Designing a minibinder against a Mesotoga DUF3783 protein

The target is a DUF3783 domain-containing protein from an unclassified Mesotoga, or possibly one domain of it. Its binding site combines a β-strand with flanking helices that present both hydrophobic and charged side chains.

Target sequence: MSTFELQRAVLLHCDEAATEVLRKSFKDTTVIDCRGLENLTLKEILNSECPKKEAPLTSGEVLCYVIFSGFENSYIGQIIKQIRQYLGRDLVFATTTESNMNWKMSDLLSELAEEHNYFVKARREKLDG

Starting binder sequence: GPKERFEFFFAAENPKGNVYFINLEEILTEEQAREFAEDIIREAKERFGMKVLEAELSLLPPQ

Here is the predicted structure of the unmutated complex.
Amino acid sequence: MSTFELQRAVLLHCDEAATEVLRKSFKDTTVIDCRGLENLTLKEILNSECPKKEAPLTSGEVLCYVIFSGFENSYIGQIIKQIRQYLGRDLVFATTTESNMNWKMSDLLSELAEEHNYFVKARREKLDG
Amino acid sequence: GPKERFEFFFAAENPKGNVYFINLEEILTEEQAREFAEDIIREAKERFGMKVLEAELSLLPPQ
């Protein structure tokens, strides 16, 4: 299913259990498990047939990231709603962009985590009063 | 006003070129839901310098 041009793909960085559930949710789309690929750029991950993995992250209280490539934003919104209802856990959602294709996965995850945690904290403070 | 089930969808691009998505459900009055949505948008712009791509607050049917 791969071509040299941009195709729909979903990059996952989750614990093993969530990864297996999410993979089934995207069976008609390329799904790439990015555990162990944290030192590669998004471009390298998307263009590599067999990227060399390092030791995977230990599971635990690690955020679960779902990064869409080649999807329209409105369609992503529909997908996020379905995933949230299906998994019932807090997930971090983003997309590849022309700018972040050259970012290392580790750098992207760190940036996304900061933004996500800020909005989670802000939401809790507003709702608690 | 009565509390109802609202869904807020939000997509924004930060100055580094990343696009972040939020999709939340809350039981709020309409006034509270509007203020909540406005606060998220304001914080995204002020805290992270984000450009808002989409923001939609919707009333959901009851459970």

The binder's second strand pairs with target Phe93 and Thr95 through backbone hydrogen bonds, while its helix lies against target Tyr118, Phe119 and Arg123. Throughout, residues numbered up to 63 are the binder's, and higher numbers are the target's. All structures and effects on binding are computed rather than measured. Each trial mutates the parent sequence, meaning the best design so far, and is compared with it.

In trial 1, under p.Asn14Arg/p.Phe21Met, predicted affinity moves downward. On the first strand, Arg14 replaces a hydrogen bond to target Glu115 with salt bridges to Glu111 and Glu115. On the second, Met21 keeps the backbone pairing and touches target Ile76 and Phe93, but loses the ring's contacts with Asn73, Ile80, Ala94 and Thr95. The lost packing may outweigh the new charge pairs, although neither mutation is tested alone.

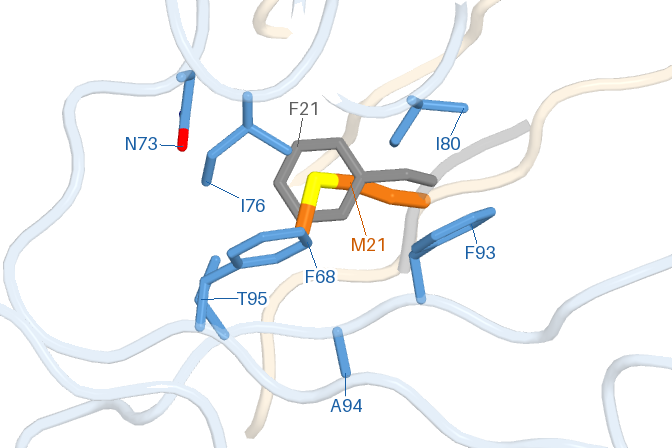
Binder p.Phe21Met, with the old side chain gray, the new one orange, and target residues including Ile76, Ile80 and Phe93 blue. Only one of the repeated predictions is pictured each time, with dashes for its possible hydrogen bonds; a bond that most other predictions lack is treated as absent in the text.

Judged against the parent sequence, p.Glu7Val/p.Phe21Thr in trial 2 confers greatly diminished predicted binding. The binder can no longer be placed reliably, so its new contacts are unknown. Valine cannot reproduce the first-strand salt bridge from Glu7 to target Lys81, and threonine is probably too small and polar to replace Phe21.

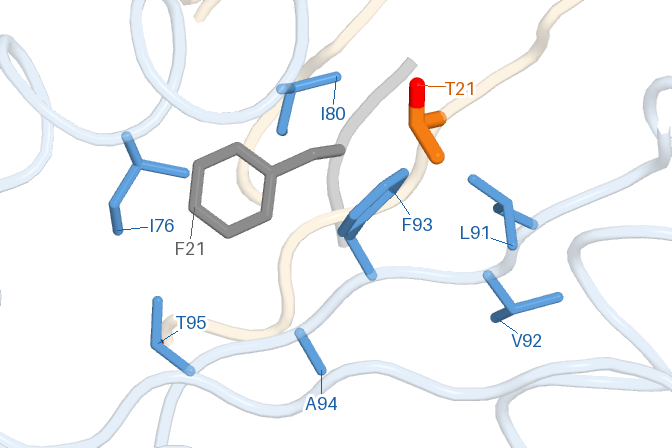
Binder p.Phe21Thr with target Ile76, Ile80 and Phe93.

Carrying p.Asn18Tyr/p.Val19Leu in trial 3, the binder is predicted to be weaker than the parent sequence. On the second strand, Tyr18 trades a hydrogen bond to target Asn100 for one to Glu115 and reaches Leu108 and Leu112. Leu19 stays paired with target Thr95 but touches Asn73 instead of Thr97. Neighboring Tyr20 loses its hold on target His116, suggesting that the added bulk disturbs the strand's fit.

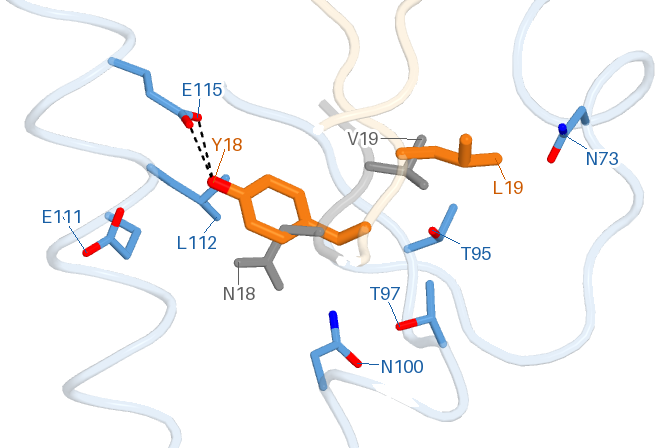
Binder p.Asn18Tyr/p.Val19Leu with target Thr95, Asn100 and Glu115.

Trial 4, p.Arg34Glu/p.Arg47Lys, is modelled as a neutral change. Both positions lie in the binder's helix. Residue 34 has no lasting target contact with either charge, and Lys47 rests against target Tyr118 as arginine does.

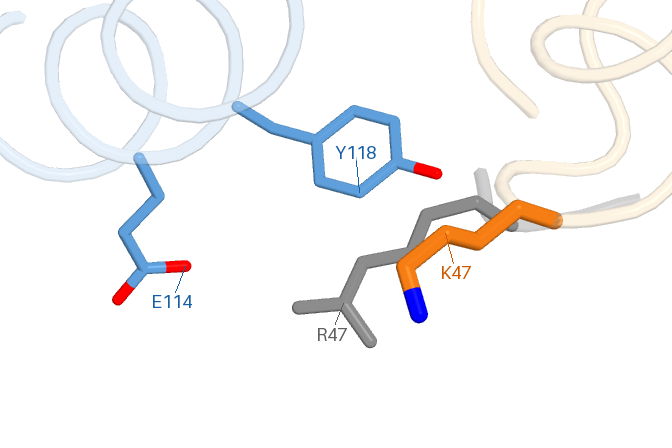
Binder p.Arg47Lys with target Glu114 and Tyr118.

The interface after p.Phe48Ala in trial 5 is predicted to be about as stable as before. Alanine gives up this helix position's contacts with target Glu115, Tyr118 and Phe119. A ring can apparently touch several residues without being essential, perhaps because other binder side chains cover the same surface.

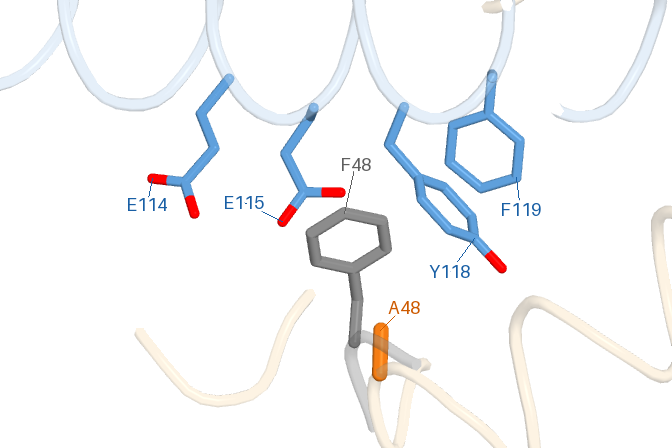
Binder p.Phe48Ala with target Glu115, Tyr118 and Phe119.

Under p.Leu28Lys in trial 6, computed affinity hardly moves. Leu28, far along the second strand, leans on target Leu127, whereas lysine only grazes it. This hydrophobic contact seems to contribute little.

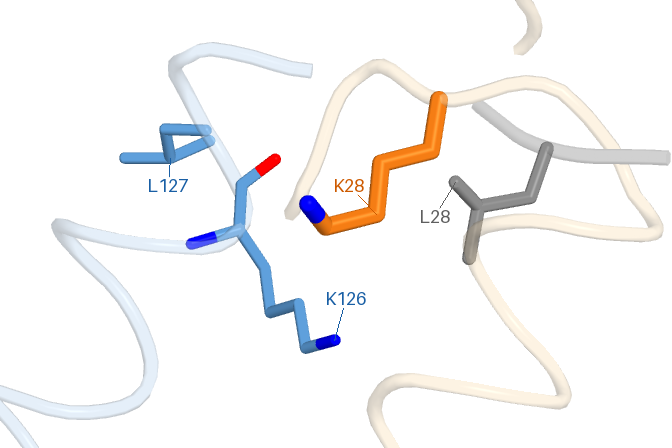
Binder p.Leu28Lys with target Lys126 and Leu127.

Compared with the parent sequence, p.Glu35Tyr in trial 7 leaves predicted binding essentially unchanged. Neither side chain at this helix position engages the target consistently, which may explain why swapping a charge for a ring is tolerated.

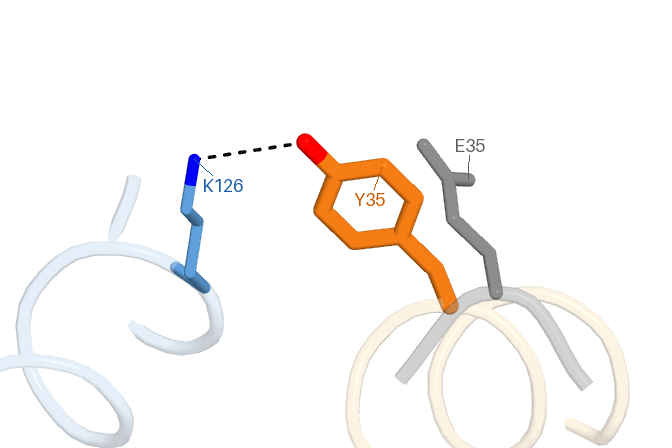
Binder p.Glu35Tyr with target Lys126.

With p.Leu60Val in trial 8, the design is expected to bind much like the parent sequence, which is still the starting design. The loop residue Leu60 only brushes target Lys81, so the shorter valine probably loses little by falling out of reach.

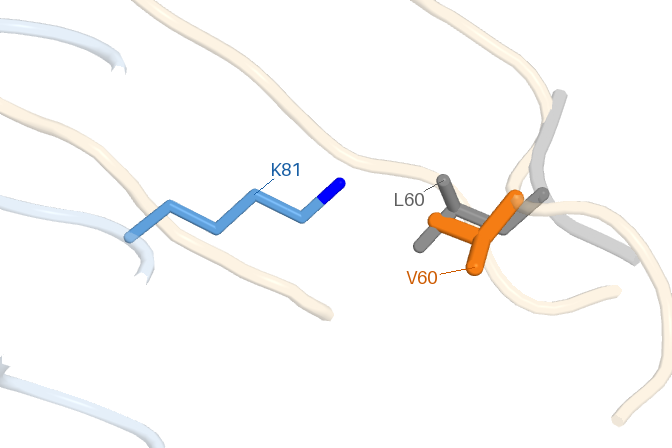
Binder p.Leu60Val with target Lys81.

Trial 9, p.Ala12Phe, gives a far better predicted binder and becomes the parent sequence. Ala12, on the first strand, makes no persistent target contact. Phenylalanine just reaches target Phe119, and binder Tyr20 gains contact with target Val92. These small changes do not explain so large a gain, although the ring may help seat neighboring side chains.

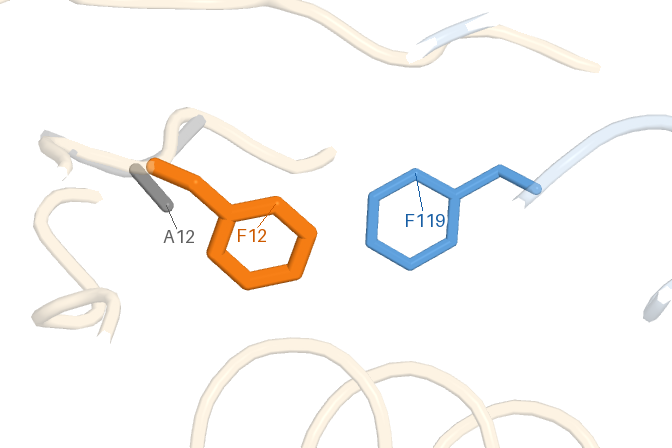
Binder p.Ala12Phe with target Phe119.

After p.Asn23Ala/p.Gln32Glu in trial 10, the modelled interface is about as stable as before. On the second strand, Ala23 loses a side-chain hydrogen bond to target Arg84 but keeps the backbone one, along with the contact with Ile80. The amide therefore looks dispensable. Helix residue 32 has no regular target partner in either form.

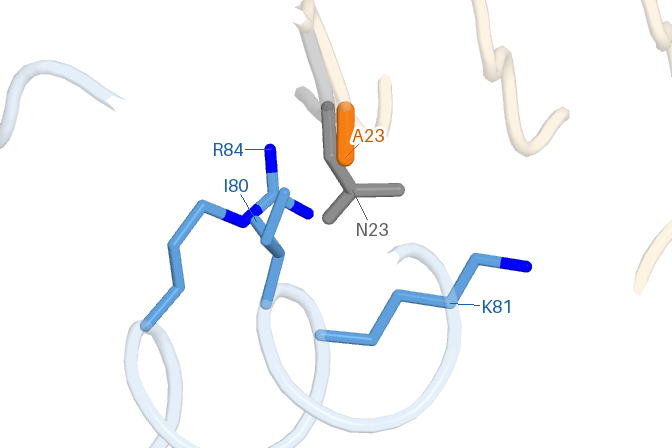
Binder p.Asn23Ala with target Ile80, Lys81 and Arg84.

Under p.Phe12Tyr in trial 11, predicted affinity falls sharply. With just one added hydroxyl, residue 12 loses its light touch on target Phe119. Binder Tyr20 also leaves Phe119, while Asn18 and Leu28 lose target Trp103 and Leu127, respectively. New contacts with target Arg84 and Arg124 do not compensate. The hydroxyl may be costly to accommodate in hydrophobic surroundings, shifting the wider interface.

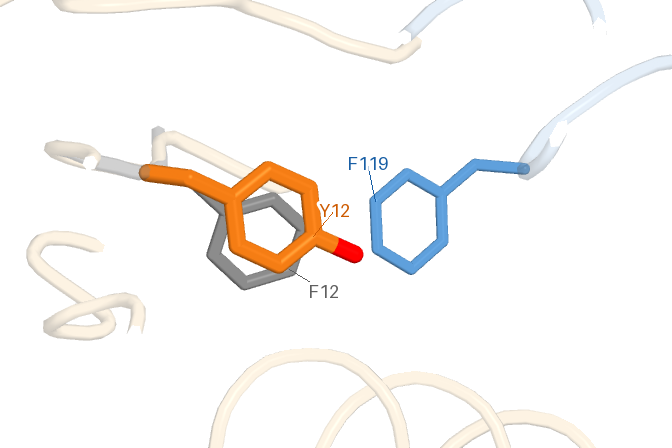
Binder p.Phe12Tyr with target Phe119.

Judged against the parent sequence, p.Leu24Phe/p.Phe36Leu in trial 12 confers improved predicted binding, and both mutations are carried forward. On the second strand, Phe24 lies against target Arg123 as leucine did. In the helix, Leu36 keeps target Lys126 and Leu127 but here loses Arg123. Moving the ring from helix to strand may suit that arginine, whose flat, charged group interacts well with aromatic faces, but neither mutation can be credited alone.

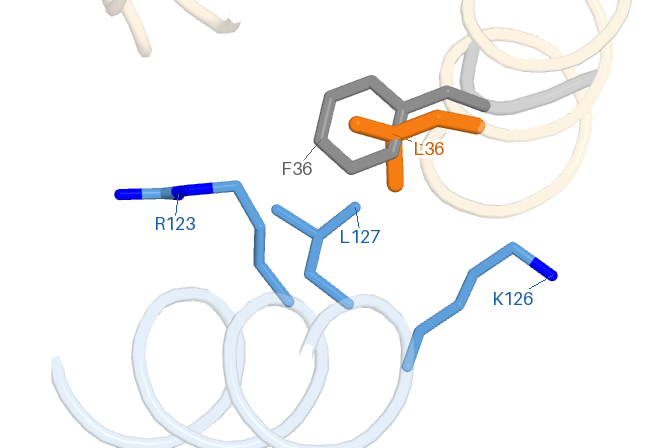
Binder p.Phe36Leu with target Arg123, Lys126 and Leu127.

Carrying p.Ile22Leu/p.Glu43Leu in trial 13, the binder is predicted to be stronger, and it becomes the parent sequence. Leu22 preserves the second strand's contact with target Phe119. In the helix, Leu43 gives up a hydrogen bond to target Tyr118 and only skims Tyr118 and Ala122. Elsewhere, Phe12 settles against target Phe119, and Glu26 and Arg47 gain salt bridges to target Arg123 and Glu114, respectively. The pair may act indirectly, by improving the fit around Phe119.

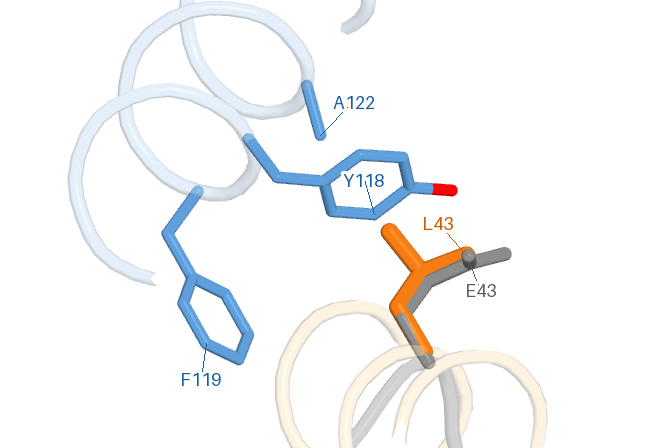
Binder p.Glu43Leu with target Tyr118, Phe119 and Ala122.

Trial 14, p.Asn18Ile/p.Phe24Glu, gives a far worse predicted binder. Ile18 touches target Asn100, Trp103, Leu108 and Glu111 but cannot make asparagine's hydrogen bonds to Asn100 and Glu111. Glu24 forms salt bridges with target Arg84 and Arg123 in place of the ring's contact with Arg123. Exposed charge pairs often gain little over contact with water, so they may not repay the lost ring and hydrogen bonds.

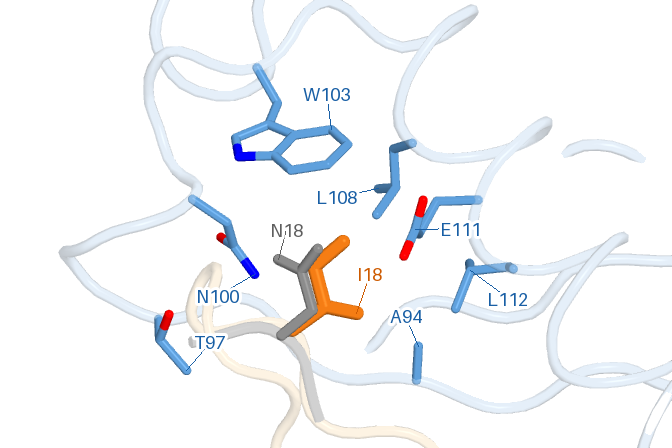
Binder p.Asn18Ile with target Asn100, Trp103, Leu108 and Glu111.

The interface after p.Glu26Arg/p.Leu28Phe in trial 15 is predicted to be less stable. Both second-strand positions still touch target Leu127, but Arg26 puts a positive charge beside target Arg123, where glutamate made a salt bridge. Repulsion is the likelier cause, given that position 28 tolerated lysine, though the bulkier Phe28 could contribute.

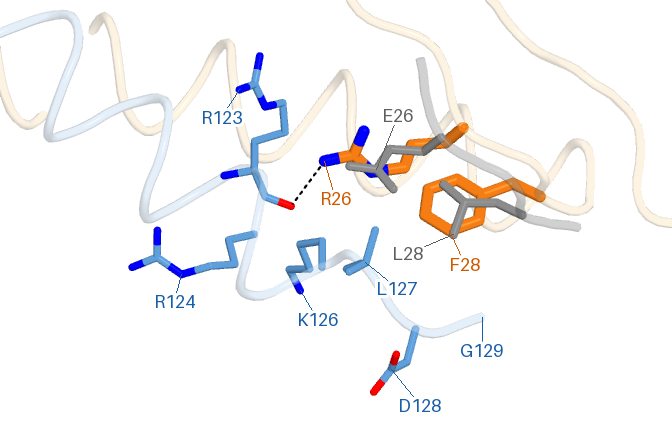
Binder p.Glu26Arg/p.Leu28Phe with target Arg123 and Leu127.

Under p.Asn18Tyr/p.Phe24Asp in trial 16, computed affinity declines. Tyr18 again reaches target Leu108, Leu112 and Glu115, at the expense of hydrogen bonds to Asn100 and Glu111. Asp24 exchanges packing against target Arg123 for a salt bridge. As in the other trials that replace Asn18, binder residue 19 loses target Thr97, hinting at a shifted strand, although the two mutations' effects cannot be separated.

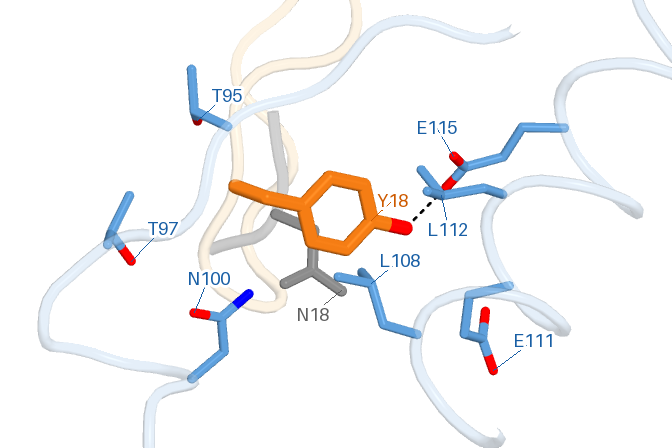
Binder p.Asn18Tyr with target Asn100, Leu108, Leu112 and Glu115.

The best design overall comes from trial 13 and carries p.Ala12Phe/p.Ile22Leu/p.Leu24Phe/p.Phe36Leu/p.Glu43Leu. It is predicted to bind far better than the starting design, and its interface is modelled with confidence.

Final binder sequence: GPKERFEFFFAFENPKGNVYFLNFEEILTEEQARELAEDIIRLAKERFGMKVLEAELSLLPPQ

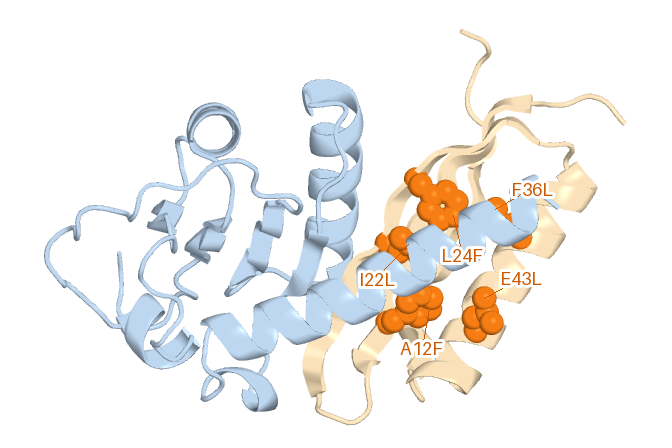
The whole final complex, with the target pale blue, the binder pale orange, and side chains that differ from the start as orange spheres.

The predictions favor a binder strand that pairs with target Phe93 and Thr95, with Phe21 spread over target Ile76, Ile80 and Phe93 and Tyr20 hydrogen-bonded to target His116. They also favor hydrophobic packing around target Phe119. Phenylalanine at position 12 has the clearest support, since it is tested alone and far outperforms both alanine and tyrosine. Leu22 with Leu43 nearby, and Phe24 with Leu36 by target Arg123, are supported only as pairs.

Among polar contacts, the predictions favor a compact hydrogen-bonding asparagine at position 18 and an acidic residue at 26. They argue against a ring hydroxyl at 12 and, from paired mutations, against smaller nonaromatic residues at 21, bulky or hydrophobic ones at 18, acids at 24 and positive charge at 26. Binder positions 23, 28, 32, 34, 35, 47, 48 and 60 each accept a substitution with little predicted effect. Extra salt bridges appear to be a poor trade when they come with the loss of a well-placed ring.